Side-chain replacements in a minibinder against a zinc-binding domain-containing protein

The target is a zinc-binding domain-containing protein: MYQDKVLVCKDCGREFVFTAGEQEFYAQKGFKNEPTRCKECRDQRKAMQRREGRQTQRRELYDAVCSACGKETKVPFRPRNDRPIYCSDCFSKIKATR

The starting binder is: GPPVPEFYEGMTDDEIEEAAQALFDAAGGEESSEVRQAMQDVRDALDEDLDDDVIAQKWEKFYYAALNN

Computed backbone of the complex, before any changes:
């Protein structure tokens, strides 16, 4: 059972409530982190990303080699040696044949 | 099937989500509850502005659910 929890926003310093419902949502999604920013500061960061583009915030991308054709490609997660990675063309071809 | 975009340095969260949708569509994800759930987990992590390592974890799960579908 979850109860409302008061956190402090790292951007603006104001207290905000991490509600029981939000905690249930995080648990359901497997999110292990608590929010570090209040909703207003999160919304402001997203709005700035959309206006200012890629120069201010970027998600990590990882270099990989396509397991089918050997082309260099990028994926948004760290590649593991025990699993294949496919470039966009090869991924599409694999799915088109099924 | 729908084209899967290349990932490139500097993509915004909206562009990454669009790429997730393209992979989902290419994989026939609407027919799989596992792929649908994994896709939603990526979207929710981006919407909540979680750290890159959490988003990467959800993306990896989604990627292989879609590939194996």
């Amino acid at each position: 059972m979850y109860q409302d929890k008061v956190l402090v926003c790292k951007d603006c310093g104001r207290e905000f409530v991490f509600t029981a419902g939000e905690q249930e949502f995080y648990a359901q999604k497997g999110f292990k982190n608590e929010p570090t920013r209040c909703k207003e500061c999160r919304d402001q960061r997203k709005a700035m990303q959309r206006r200012e583009g890629r120069q201010t915030q970027r998600r990590e991308l990882y270099d990989a080699v396509c397991s089918a054709c050997g082309k260099e490609t990028k994926v948004p997660f760290r590649p593991r040696n025990d699993r294949p990675i496919y470039c966009s063309d090869c991924f599409s071809k694999i799915k088109a044949t099924r | 099937g729908p084209p899967v975009p290349e990932f490139y340095e500097g993509m915004t969260d909206d562009e990454i989500e669009e790429a997730a949708q393209a992979l989902f569509d290419a994989a026939g994800g609407e027919e799989s509850s596992e792929v649908r759930q994994a896709m939603q987990d990526v979207r929710d992590a981006l919407d909540e502005d979680l750290d890159d390592d959490v988003i990467a974890q959800k993306w990896e799960k989604f990627y292989y659910a879609a590939l194996n579908n």

All structures and effects on binding here are computed estimates, untested by experiment.

We begin with F to L at binder position 7, and the predicted call is little change in binding. In the parent, our best design so far, this loop residue lies against target L61, K74 and P76. Leucine holds no lasting contact there, but binder G10 and M11 gain hydrogen bonds to target R58 and R59, which may compensate. The starting design remains the parent.

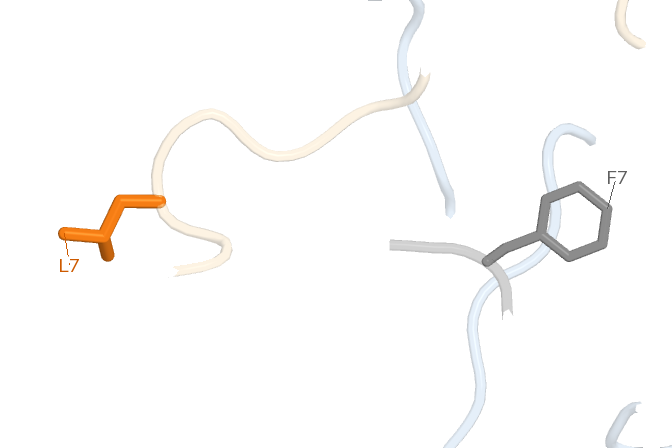
F to L at position 7, old binder overlaid on the new pose, with the old side chain gray, the new orange, and target residues, otherwise blue, too distant to draw. Here and below, any dashes link polar atoms that lie close in one sampled model; the text counts only contacts that most of the models share.

For the binder carrying A to R at position 45, predicted association is disfavored relative to the parent. Alanine in helix 2 sits against target F31, whereas arginine only grazes it. The binder shifts, and its D49 loses a salt bridge to target R59. A long, charged side chain probably fits poorly beside this ring.

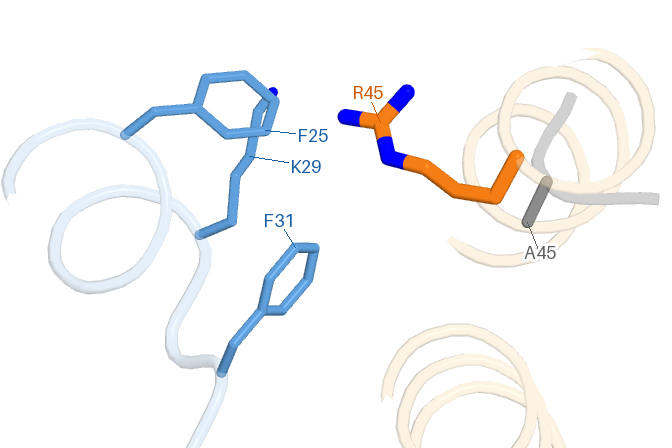
A to R at position 45 with target F25, K29 and F31, old binder overlaid on the new pose.

The expectation for A to G at position 56 is that binding stays about the same. Removing this methyl group from helix 3 turns a contact with target F77 into a faint brush with P76 and F77, so the methyl seems to contribute little.

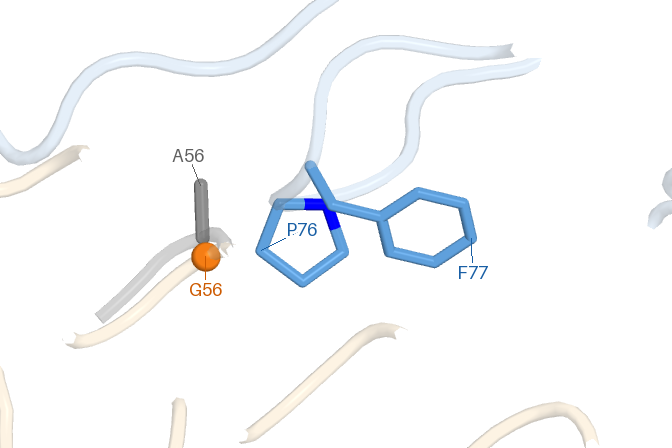
A to G at position 56, beside target P76 and F77.

The candidate with D to P at position 41 has a predicted affinity similar to the parent's. Helix 2 gives up a salt bridge to target K29, and proline only skims F31. Proline often strains a helix, yet no net cost appears. The bridge may be dispensable, or offset by new contacts from binder V4 to target F91 and S92.

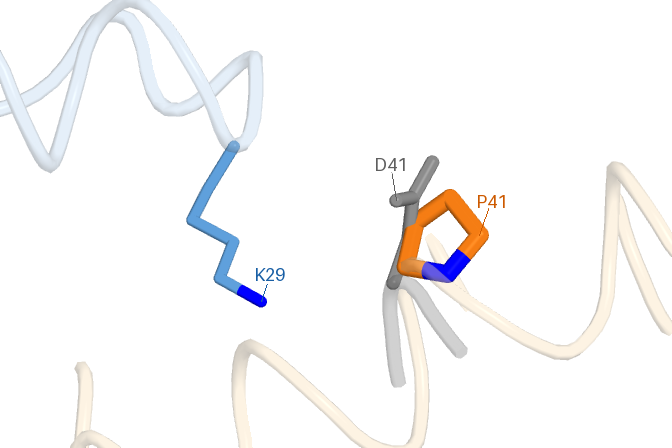
D to P at position 41, beside target K29.

Next is W to K at position 59, and the predicted call is greatly reduced binding. Both side chains reach from helix 3 to target P76, so simply touching that residue is not enough. A broad aromatic face suits a proline ring, and a flexible, positive lysine likely makes a poor substitute. Binder F7 also loses its contact with target L61.

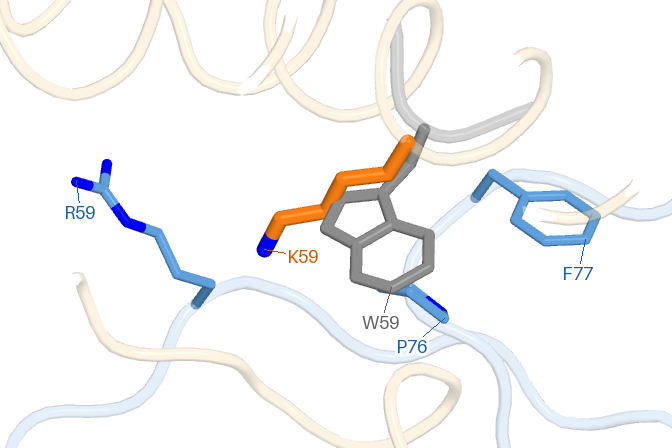
W to K at position 59, with target R59, P76 and F77.

With D to L at position 51, modeled association is on par with the parent. The loop aspartate hardly reaches target N33, while leucine rests against it, and binder D47 gains a salt bridge to target K46. Polar N33 presumably offers a hydrophobic partner little reward, and the replacement is not kept.

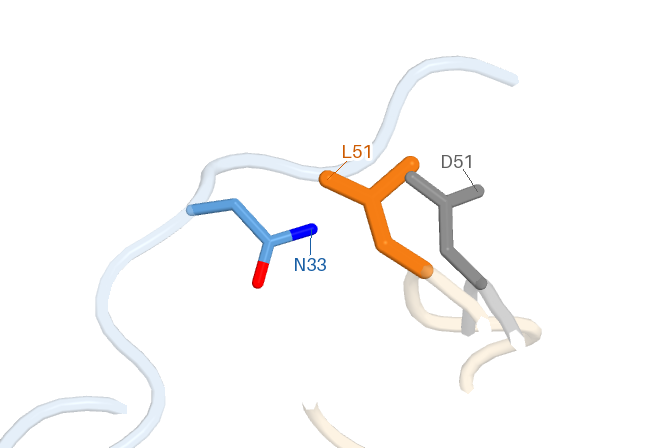
D to L at position 51, beside target N33.

We expect Y to E at position 64 to weaken binding sharply. The tyrosine in helix 3 nestles among target F77, R83 and P84 and hydrogen-bonds to the P84 backbone. With glutamate, the binder cannot be placed reliably, so its new contacts are unknown. Losing both the ring and its hydrogen-bond donor is the likely cause.

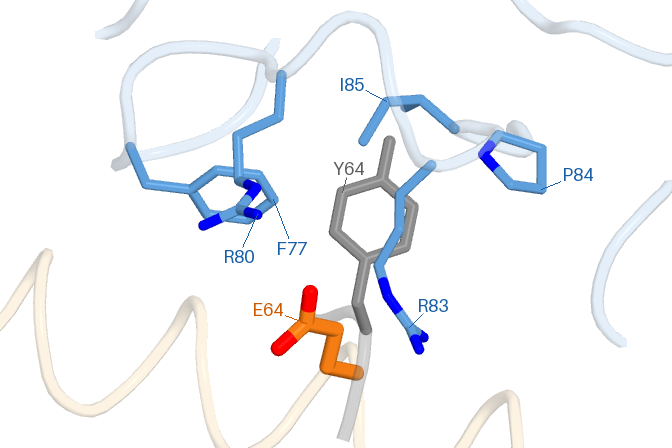
Y to E at position 64, with target F77, R80, R83, P84 and I85.

For E to S at position 60, computed affinity is close to the parent's. Serine preserves this helix 3 contact with target F77 and adds a hydrogen bond to R83. Neither the length nor the charge of glutamate appears essential, but the new bond brings no clear gain.

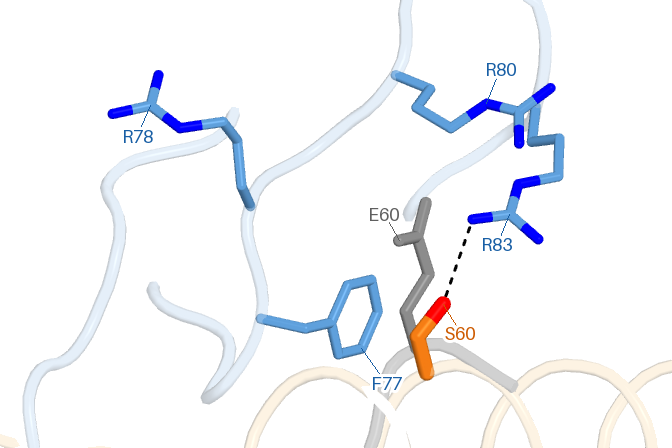
E to S at position 60, with target F77, R78, R80 and R83.

Consider Y to I at position 63, where the prediction is much weaker binding. This helix 3 tyrosine touches target F77 and F91 and hydrogen-bonds to the backbone of Y86. The candidate has no dependable modeled placement. Isoleucine is hydrophobic too, but it cannot make that bond and is probably too short to span the target's rings.

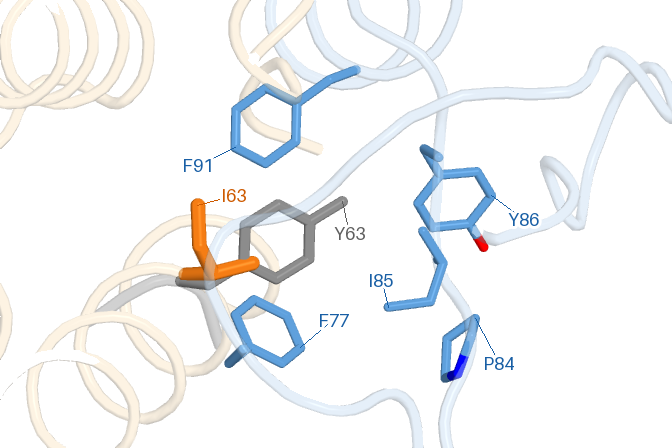
Y to I at position 63 with target F77, Y86 and F91, the candidate overlaid on the parent's pose.

For the binder carrying A to S at position 45, predicted association roughly matches the parent's. Serine lies against target F31 as alanine does. Taken with the arginine result, this suggests that the site accepts some polarity provided the side chain stays small.

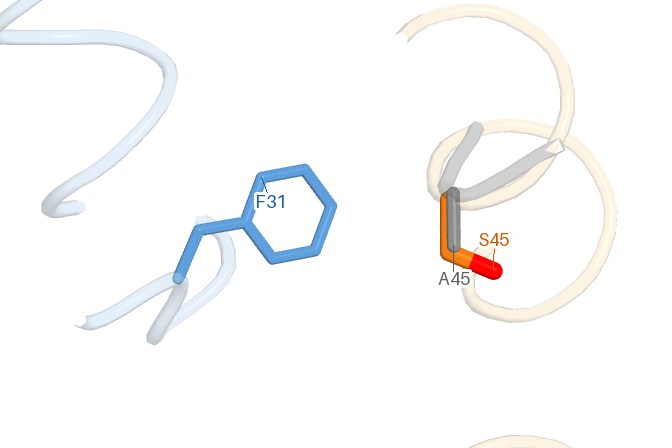
A to S at position 45, beside target F31.

The replacement D to L at position 52 is expected to leave binding about unchanged. In helix 3, aspartate contacts target R59 and E60, forming a salt bridge with the former while sitting near the like charge of the latter. Leucine keeps both contacts without the charge, so lost attraction and relieved repulsion may cancel. The parent is still the starting design.

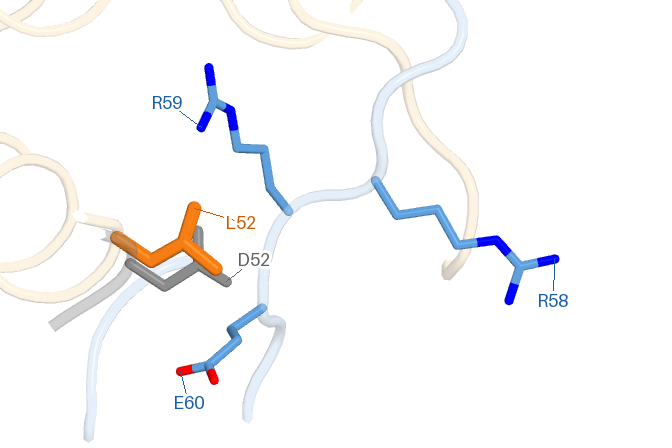
D to L at position 52, with target R58, R59 and E60.

The candidate with L to F at position 23 has higher predicted affinity than the parent. Both residues reach from helix 1 to target F91, but phenylalanine plausibly fits better, ring against ring. Binder V4 also gains contact with F91 and a backbone hydrogen bond to target S92, while binder A26 takes over from A27 against target K95. This candidate becomes the parent.

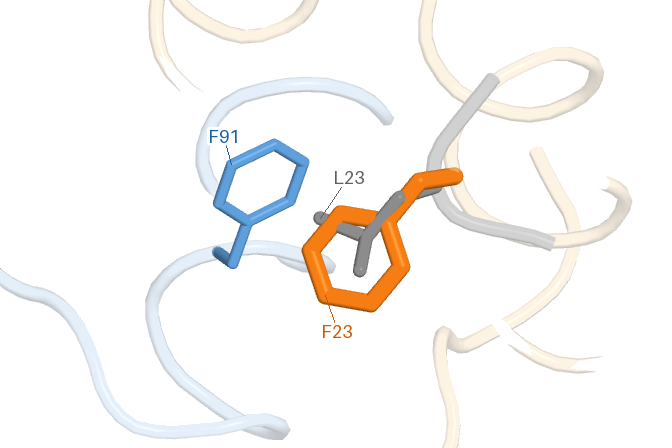
L to F at position 23, beside target F91.

Now take F to E at position 23, for which the predicted call is a large loss of binding. Glutamate lets go of target F91 and finds no stable partner. The binder shifts, and its V4 loses contacts with target S88 and S92. Together, leucine, phenylalanine and glutamate suggest a need for hydrophobic surface here. F23 stays.

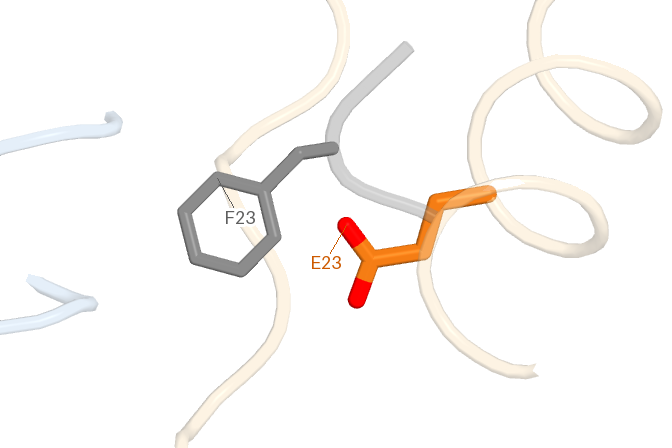
F to E at position 23, old binder overlaid on the new pose, with no target residue near enough to draw.

With D to S at position 52, modeled association is disfavored. In the present parent, aspartate leans on target R59 and E60, with a salt bridge to R59 and a hydrogen bond to the E60 backbone. Serine offers only a hydrogen bond to R59. Since leucine is tolerated, albeit in the earlier parent, the position may be able to spare its charge only while it retains its packing.

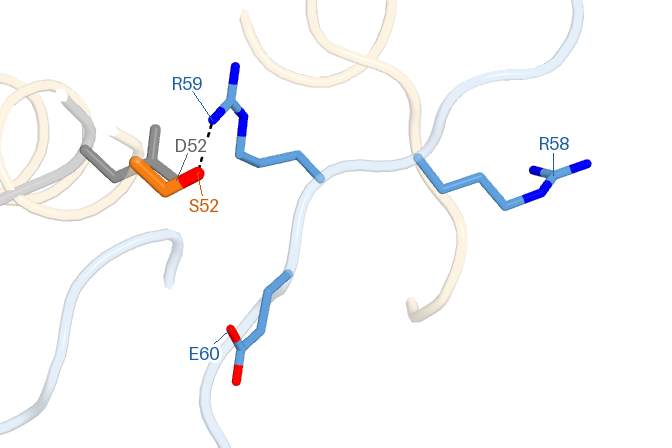
D to S at position 52, with target R58, R59 and E60.

We expect L to V at position 67 to weaken binding. Near the end of helix 3, leucine fits against target Y86, F91 and I94, and its backbone hydrogen-bonds to K95 and R98. Valine loses I94 and R98, and binder Y63 loses contact with F91. The shorter side chain probably underfills this hydrophobic patch.

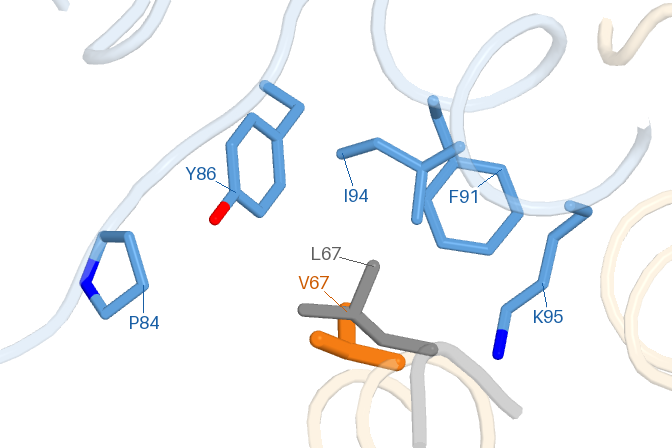
L to V at position 67, with target Y86, F91, I94 and K95.

For P to Q at position 3, predicted affinity is higher than the parent's. Either residue, in the binder's opening loop, only brushes target S92. Farther away, binder D14 regains a salt bridge to target R50, but the local contacts do not explain the improvement. The replacement is kept.

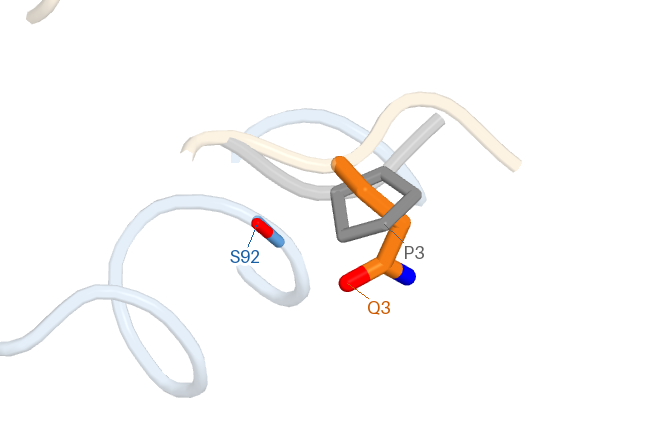
P to Q at position 3, beside target S92.

The best design overall combines L to F at position 23 with P to Q at position 3. It is predicted to bind better than the start, with a confidently modeled interface.

Its sequence is: GPQVPEFYEGMTDDEIEEAAQAFFDAAGGEESSEVRQAMQDVRDALDEDLDDDVIAQKWEKFYYAALNN

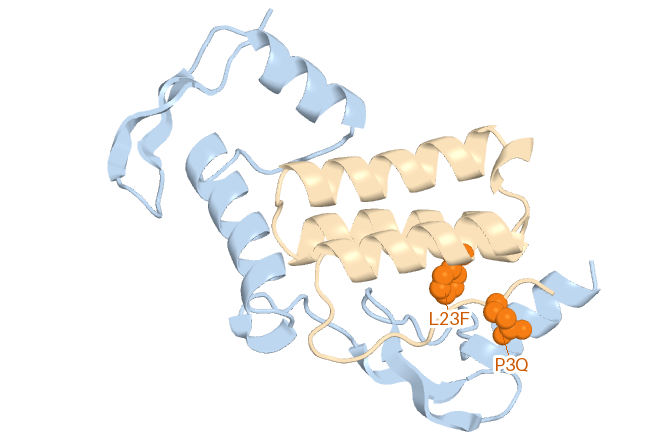
The final complex, with the target pale blue, the binder pale orange and the replaced side chains as orange spheres.

For this target, the predictions favor an aromatic and hydrophobic core: binder W59 against target P76, Y63 and Y64 around target F77 with hydrogen bonds to the backbone, and L67 reaching target Y86, F91 and I94. At binder position 23, facing target F91, they prefer phenylalanine to leucine. Around that core, acidic binder residues 13, 14, 44, 48 and 49 pair with target lysines and arginines, though their individual value is untested.

The predictions also favor a small residue at binder position 45, aspartate or leucine at 52 to lie along target R59, and, for unclear reasons, glutamine at 3. Positions 7, 41, 51, 56 and 60 each tolerate the replacement tried. Arginine at 45, serine at 52 and valine at 67 are disfavored, and the choices most to avoid, by prediction, are those that trade the rings at 23, 59, 63 or 64 for charged side chains or, at 63, for isoleucine.